The target was pyrimidine 5'-nucleotidase from Alphaproteobacteria.

Target sequence: MVFPKIQNVETWVFDLDNTLYSPSCDLFSQIDVKMSAFVAELLGLDLEAARALQKKYFLSHGTTLRGLMDHHDVHPESFLDQVHDIDVSPVPPNPELADVLSALPGRKIVFTNGSVPHAGRVMARLGIDHLIEDVFDIAAADYHPKPAGVTYDRFLEQYRIDPQKAVMFEDMARNLVPAAARGMTTVWLRTGYAYGAMEHEPKAVHHETDDLSAFLRAQL

Starting nanobody, numbered sequentially rather than by an antibody scheme: EVQLVESGGGLVQPGGSLRLSCAASGFFLRNFAISWVRQAPGKGLEWIGRIDSEGDTDYNPSLKSLVTISRDNSKNTLYLQMNSLRAEDTATYYCAKVPGFRGDLSYNIDALAYWGQGTTVTVSS

The two are predicted to dock like this:
């Protein structure tokens, strides 16, 4: 399948987790375990109850962290330091992605609900850390995660991005909705992740792919 | 739109102290390793030190006792504190970064790609 070439792109915006690397690397299962442990210790819950609350906040607040901050006065840095203390060695080097990002004209910026230290470790594994201009992480977003609209406004203002000349890549379709509403071109990475299609709005997804490098190569 | 702007230079007497500032725009300073470099009149560039994304500092061993690098993430500003200044510390002082997230190269002057315009320090009575 040949992907259509998007015209007049100045900025390429990438989600990190399950977007720049395959969900098959299974970093999320490590993060899940760390999140459940954090919640269990914080609230005195057994692990089953902690996992249920973790999932509830992910669904209702966009991230577990946001729910913990809203309802339990969690200090976000201690949460992030603990849950991102994981082994990223399962992320293989991706020289194909590095080559296409190097050849692709325009700015490349990561927009993540995660943290800069985590993003840095993942990008170093992939071999793309020298190709990314900056990471807009959850701290830069004042801990208001995607899909909160104000976060997209802060992101666009920070980098002076014209949304009509920007393309956003995400594995979670709901996170493309505010991007499309602001005039960005949106690309949904269909990864088979169970929550990837949650709150999908078809008009907010302009392109779909299961192969990021192939999609980007078509843009050269 | 990556910009670094140094300030705080000027004339200072021997034995004095001075704090230089480096204001960053177009990127979050806390995400990167940033270096201080100086160039004395008629000399080559001399690496002073760096601060990385985690706040850890490394210094040129010959300057370590004379300088301290710090940053204020809320102001997106990097600082160089210099003490016990001598005439040989007369130089133009620059902050600089490598392209992207290549902080492991920030001690290598040849890898630094984004430079401020510099601020001049003159140590003279």
């Amino acid at each position: 399948m040949v992907f259509p070439k998007i015209q007049n792109v100045e900025t390429w915006v990438f989600d990190l987790d399950n977007t720049l690397y395959s969900p098959s690397c299974d970093l999320f299962s490590q993060i899940d375990v760390k999140m459940s442990a954090f919640v269990a210790e914080l609230l005195g819950l057994d692990l089953e109850a902690a996992r249920a609350l973790q999932k509830k906040y992910f669904l209702s607040h966009g991230t577990t962290l946001r729910g913990l901050m809203d309802h339990h006065d969690v200090h976000p840095e201690s949460f992030l330091d603990q849950v991102h203390d994981i082994d990223v060695s399962p992320v293989p080097p991706n020289p194909e992605l590095a080559d296409v990002l190097s050849a692709l004209p325009g700015r490349k910026i990561v927009f993540t609900n995660g943290s800069v230290p985590h993003a840095g470790r993942v990008m170093a594994r992939l071999g793309i850390d020298h190709l990314i201009e900056d990471v807009f992480d959850i701290a830069a977003a004042d801990y208001h995660p995607k899909p909160a609209g104000v976060t997209y406004d802060r992101f666009l203002e920070q980098y002076r991005i014209d949304p009509q000349k920007a393309v956003m890549f995400e594995d979670m379709a709901r996170n493309l909705v505010p991007a499309a509403a602001r005039g960005m071109t949106t690309v949904w990475l269909r990864t088979g992740y169970a929550y990837g299609a949650m709150e999908h709005e078809p008009k907010a997804v302009h392109h779909e792919t299961d192969d990021l490098s192939a999609f980007l190569r078509a843009q050269l | 739109e990556v910009q670094l702007v140094e300030s705080g230079g000027g004339l200072v007497q021997p034995g004095g102290s001075l704090r230089l500032s480096c204001a960053a725009s177009g990127f979050f300073l806390r995400n990167f390793a940033i270096s201080w470099v100086r160039q004395a009149p008629g000399k080559g560039l001399e690496w002073i030190g760096r601060i990385d994304s985690e706040g850890d500092t490394d210094y040129n061993p010959s300057l370590k006792s004379l300088v301290t690098i710090s940053r204020d993430n809320s102001k997106n500003t990097l600082y160089l504190q210099m003490n016990s200044l001598r005439a040989e510390d007369t130089a133009t002082y620059y902050c600089a970064k490598v392209p992207g997230f290549r902080g492991d190269l920030s001690y290598n002057i040849d890898a630094l790609a984004y430079w401020g315009q510099g601020t001049t320090v003159t140590v003279s009575s």

Every structure and change in binding described here was predicted by a computational model, not measured.

## Mutant 1: N31I

The edit N31I, in CDR1, made the nanobody far less likely to bind, by the model. In the starting design, which served as the template, Asn31 lay against the target's Val116 and hydrogen-bonded to its Asp134 and the backbone of its Val135. Isoleucine is similar in size, but its side chain cannot form hydrogen bonds, which probably explains why the model found no reliable binding position.

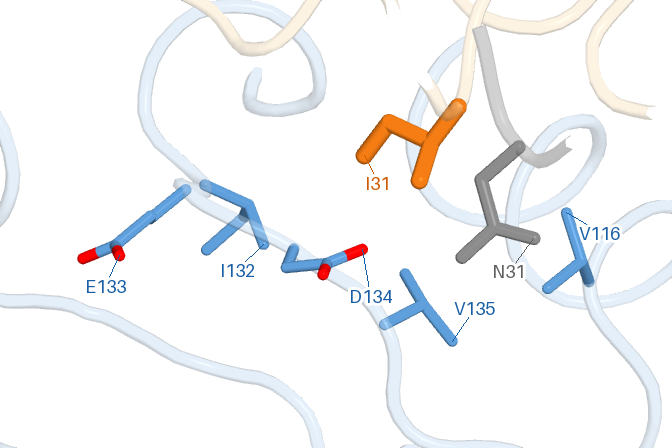
N31I near target Val116, Asp134 and Val135, with the old side chain in gray, the new one in orange and target residues in blue. Each close-up shows one of several predicted models, with close polar atoms joined by dashes; the text follows the consensus of the predictions, so the two can differ.

## Mutant 2: Y107D and D110G

Together, the CDR3 edits Y107D and D110G were expected to hurt binding badly. Neither Tyr107 nor Asp110 had touched the target consistently, so contacts did not explain why the complex became uncertain. One or both may have supported the shape of the loop.

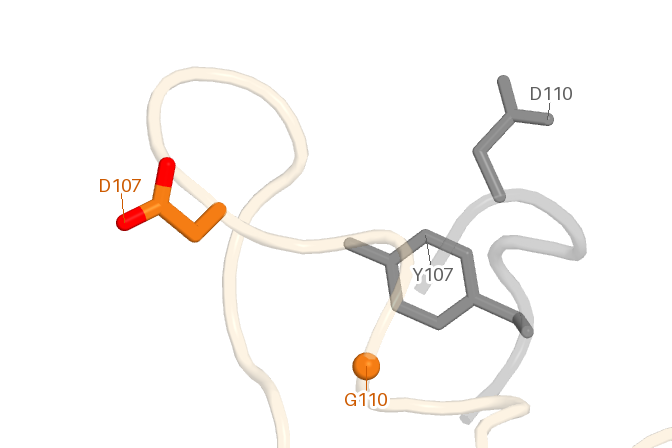
Y107D and D110G laid onto the template's pose, with no target residue close enough to draw.

## Mutant 3: G100L

With G100L in CDR3, predicted binding was about the same. Gly100 had only grazed the target's Asp129, His130 and Ile132, whereas leucine rested against its Ile132 and Asp134. Next door, the binder's Phe101 gained contact with target Val116 and Gly120, but lost its backbone hydrogen bond with Asp129 and its contact with Asp134. The gains and losses seemed to cancel, and the edit was not kept.

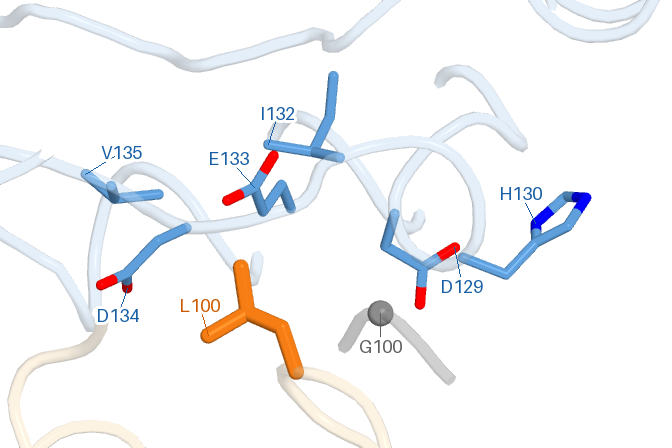
G100L beside target Asp129, His130, Ile132 and Asp134.

## Mutant 4: F27R and F28K

The model judged the CDR1 mutant carrying F27R and F28K much less likely to bind. Phe27 had only brushed the target, but Phe28 sat against its Phe136, Ala140 and Gln158 and made a backbone hydrogen bond to its Asp134. The mutant could not be placed with confidence. A flexible, charged lysine plausibly suited that largely nonpolar patch poorly, though the effects of the two edits could not be separated.

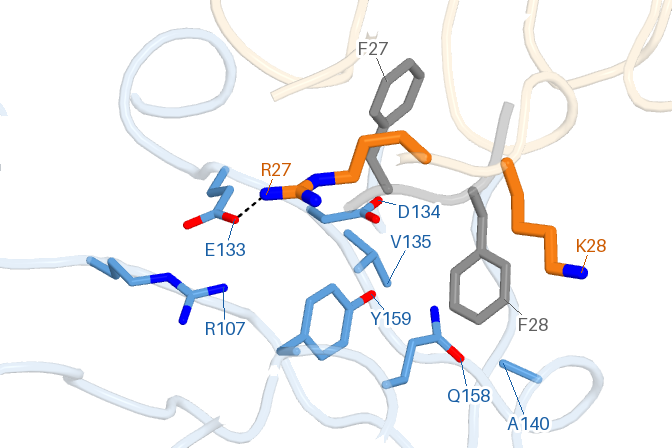
F27R and F28K among target Asp134, Ala140, Gln158 and Tyr159.

## Mutant 5: F28H

F28H was expected to hurt severely. Histidine kept a flat ring at this CDR1 position, yet no dependable complex emerged. Its ring is smaller and more polar than that of phenylalanine, and may have covered the target's Phe136 and Ala140 too poorly to hold this template in place.

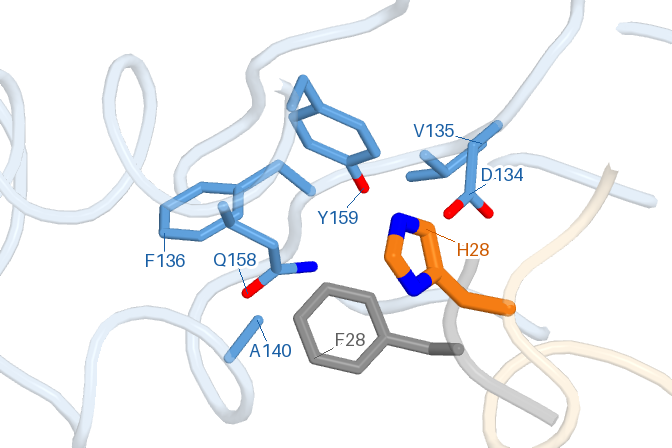
F28H facing target Phe136, Ala140 and Gln158.

## Mutant 6: N31D

After N31D in CDR1, binding was far less likely, by the model, which settled on no clear arrangement. Aspartate has nearly the shape of asparagine, but swaps the hydrogen-donating amide for a negative charge. It would probably repel the target's Asp134, and it has no side-chain hydrogen to offer the backbone of target Val135.

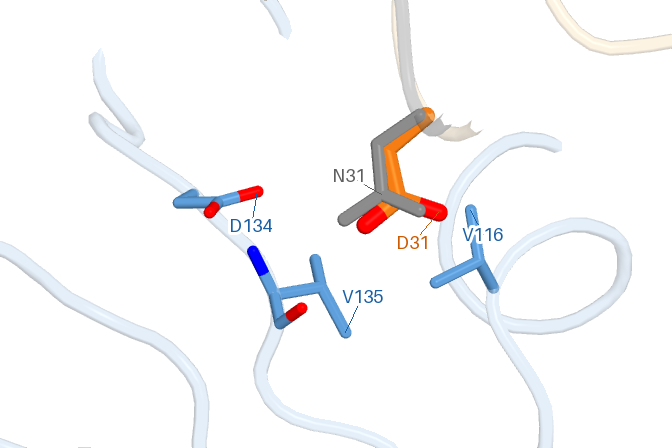
N31D laid onto the template's pose near target Val116, Asp134 and Val135.

## Mutant 7: E54G

The CDR2 edit E54G was expected to make little difference. Neither glutamate nor glycine made lasting contact with the target here, so the side chain appeared dispensable. With nothing gained, the template kept Glu54.

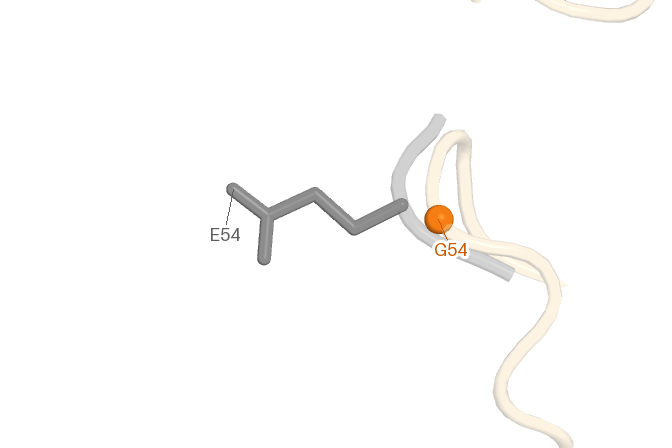
E54G, with no target residue near enough to be shown.

## Mutant 8: F101Y and R102G

Combining F101Y and R102G in CDR3 sharply lowered the modelled likelihood of binding. Phe101 had nestled against the target's Met123, Asp134 and Val135 and shared a backbone hydrogen bond with its Asp129, while Arg102 leaned on its His130. The mutant's position was left uncertain. Burying a tyrosine hydroxyl among nonpolar groups could be costly, and glycine could have lost a contact and loosened the loop, but neither edit was tested alone.

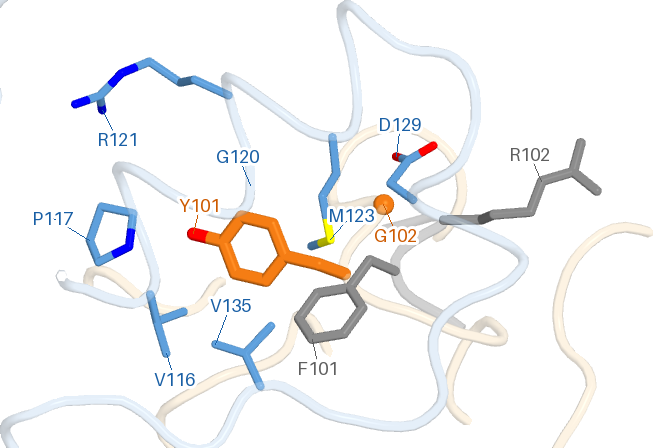
F101Y and R102G with target Val116, Gly120, Met123, Asp129 and Val135.

## Mutant 9: F28Q

The CDR1 edit F28Q left the nanobody much less likely to bind, by the model. No trustworthy complex was predicted. Like histidine, glutamine put a polar group where phenylalanine had met the target's Phe136 and Ala140, suggesting that this template relied heavily on that nonpolar contact.

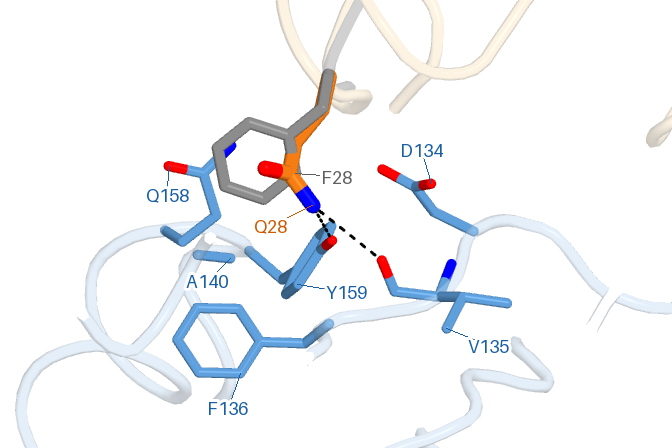
F28Q near target Asp134, Phe136, Ala140 and Tyr159.

## Mutant 10: N31L

N31L, in CDR1, was expected to hurt a great deal. Leucine could in principle lie against the target's Val116, but the model found no convincing fit. As with isoleucine, nonpolar bulk apparently could not replace the hydrogen bonds to target Asp134 and Val135.

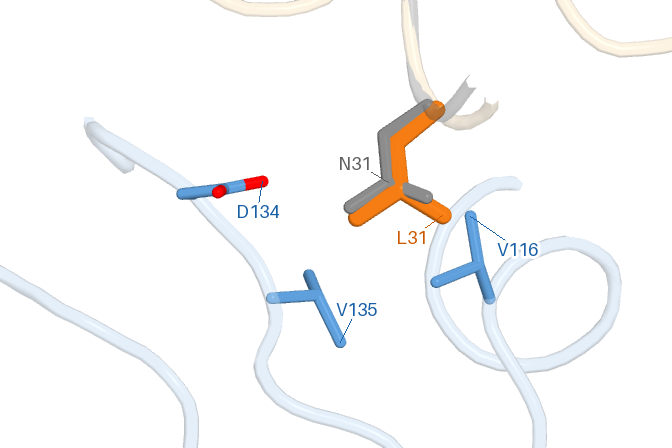
N31L laid onto the template's pose beside target Val116, Asp134 and Val135.

## Mutant 11: N31G and G100T

A mutant with N31G in CDR1 and G100T in CDR3 was far less likely to bind, by the model, and had no well-defined place on the target. Glycine removed the amide that had bonded to target Asp134 and Val135. Since position 100 had tolerated leucine, N31G was the likelier cause, although the branched threonine may have contributed.

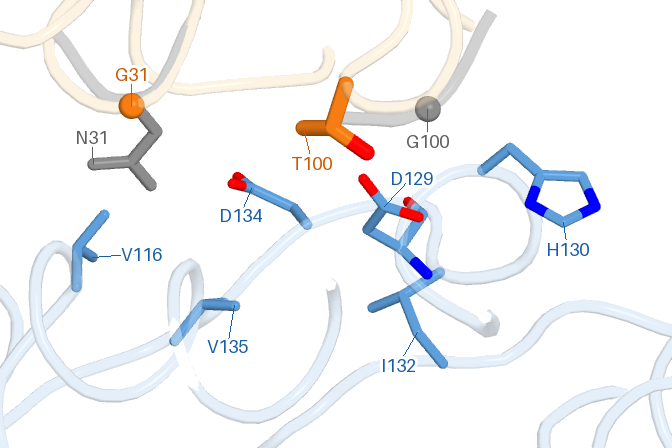
N31G and G100T laid onto the template's pose near target Val116, Asp129, Ile132 and Asp134.

## Mutant 12: F32K

The model expected F32K in CDR1 to hurt greatly. Phe32 had rested against the target's Asp134, and although lysine might seem a natural partner for that acid, no reliable complex resulted. The ring may have supplied a firm surface, or support for the loop, that a flexible chain could not.

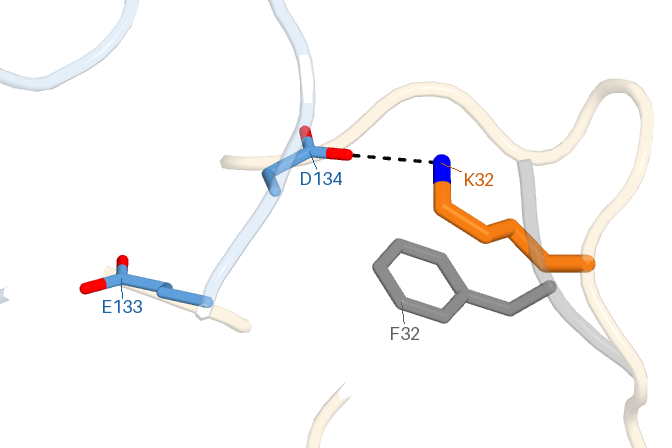
F32K next to target Glu133 and Asp134.

## Mutant 13: G26T and F28Q

Combining G26T and F28Q in CDR1 made the nanobody more likely to bind, by the model, and this mutant became the template. Gly26 had scarcely reached the target. Thr26 hydrogen-bonded to the target's Arg107 and Glu133, made a backbone hydrogen bond to its Gln158 and lay against its Tyr159.

Gln28 gave up the ring's packing but kept the backbone bond to target Asp134, adding hydrogen bonds to Asp134, Tyr159 and the Val135 backbone. Elsewhere, the binder's Phe101 lost its backbone bond with target Asp129. Because F28Q alone had been so damaging, the gain pointed to Thr26, whose hydroxyl and methyl groups may have anchored the loop well enough to accommodate glutamine.

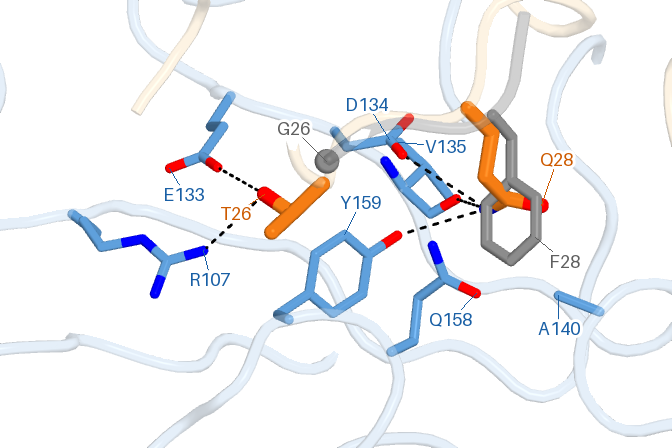
G26T and F28Q among target Arg107, Glu133, Asp134, Gln158 and Tyr159.

## Mutant 14: Q28F

Q28F, which restored the original CDR1 phenylalanine while keeping Thr26, was expected to help and was carried into the template. Phe28 traded glutamine's side-chain hydrogen bonds for renewed contact with the target's Phe136, Ala140 and Gln158. In CDR3, Phe101 recovered its backbone bond with target Asp129, and Arg102 settled against target Asp129 and His130. The binder's Thr26 lost its bond to target Glu133, but aromatic packing and the better seating of CDR3 seemingly outweighed the lost polar contacts.

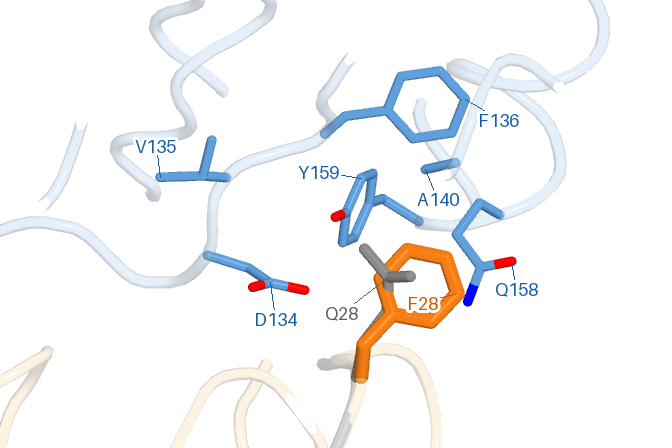
Q28F facing target Phe136, Ala140 and Gln158.

## Mutant 15: N31D

Repeated on the template containing Thr26, N31D again made binding far less likely, by the model. Asn31 had still been bonded to the target's Asp134 and Val135, and with aspartate the placement became unreliable. The added contacts of Thr26 apparently could not offset a lost hydrogen-bond donor and two adjacent negative charges.

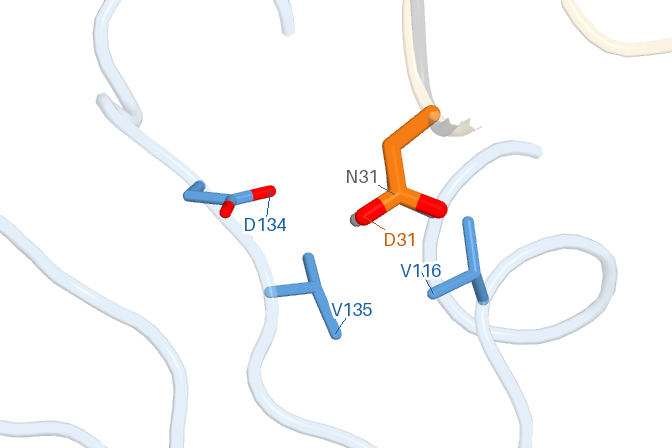
N31D laid onto the template's pose, with target Val116, Asp134 and Val135.

## Mutant 16: F28Y and N31G

The CDR1 pair F28Y and N31G was expected to hurt heavily, and the template stayed unchanged. Tyrosine added a hydroxyl to the ring that had met target Phe136 and Ala140, while glycine removed the amide serving target Asp134 and Val135. No clear complex emerged. Losing Asn31 could have been enough, so whether position 28 tolerated tyrosine remained open.

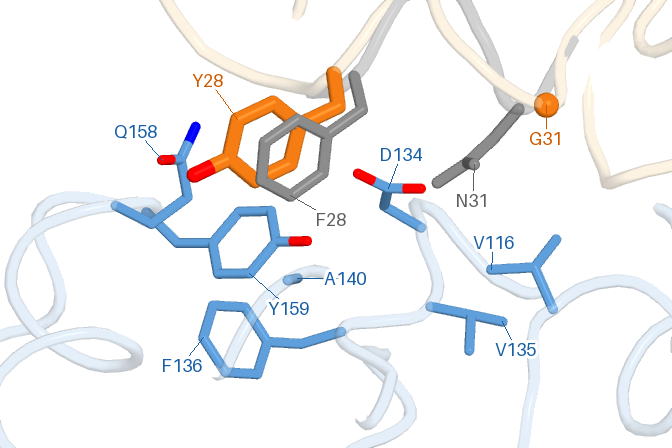
F28Y and N31G laid onto the template's pose near target Val116, Asp134, Phe136 and Ala140.

## The final design

The best design was mutant 14: EVQLVESGGGLVQPGGSLRLSCAASTFFLRNFAISWVRQAPGKGLEWIGRIDSEGDTDYNPSLKSLVTISRDNSKNTLYLQMNSLRAEDTATYYCAKVPGFRGDLSYNIDALAYWGQGTTVTVSS

It differed from the start only by G26T, yet was far more likely to bind, by the model, and its interface was predicted with confidence. In this complex, Thr26 made a backbone hydrogen bond to the target's Gln158 and lay against its Tyr159 and Arg160. The binder's framework residues Glu1 and Val2 also met target Glu133.

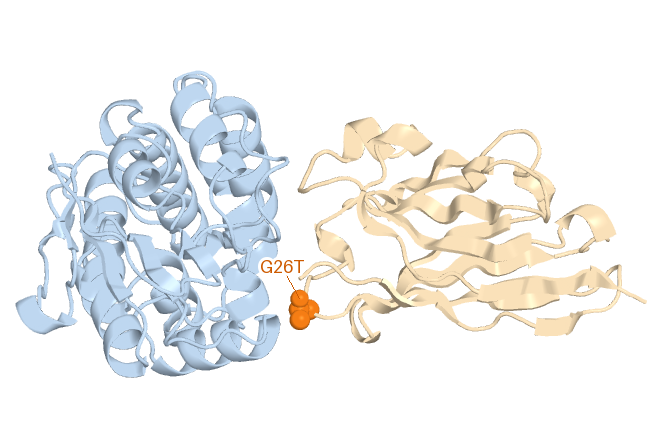
The whole final complex, with the target in pale blue, the binder in pale orange and the G26T side chain as orange spheres.

## What the target wanted

The predictions favored a binder that gripped the target loop from Asp129 to Phe136 with CDR1 and CDR3 and also reached target Gln158 and Tyr159. In CDR1, that meant threonine rather than glycine at 26, a nonpolar aromatic ring at 28, asparagine's hydrogen-bonding amide at 31 and phenylalanine at 32. In CDR3, Phe101 and Arg102 supplied the packing, though they were only tested together. Positions 54 and 100 each accepted a substitution without predicted benefit.

The predictions argued against nonpolar, acidic or absent side chains at 31, lysine at 32, and the paired edits at 101 and 102 or at 107 and 110. They also disfavored polar residues at 28, where glutamine was tolerated only alongside Thr26 and still fell short of phenylalanine.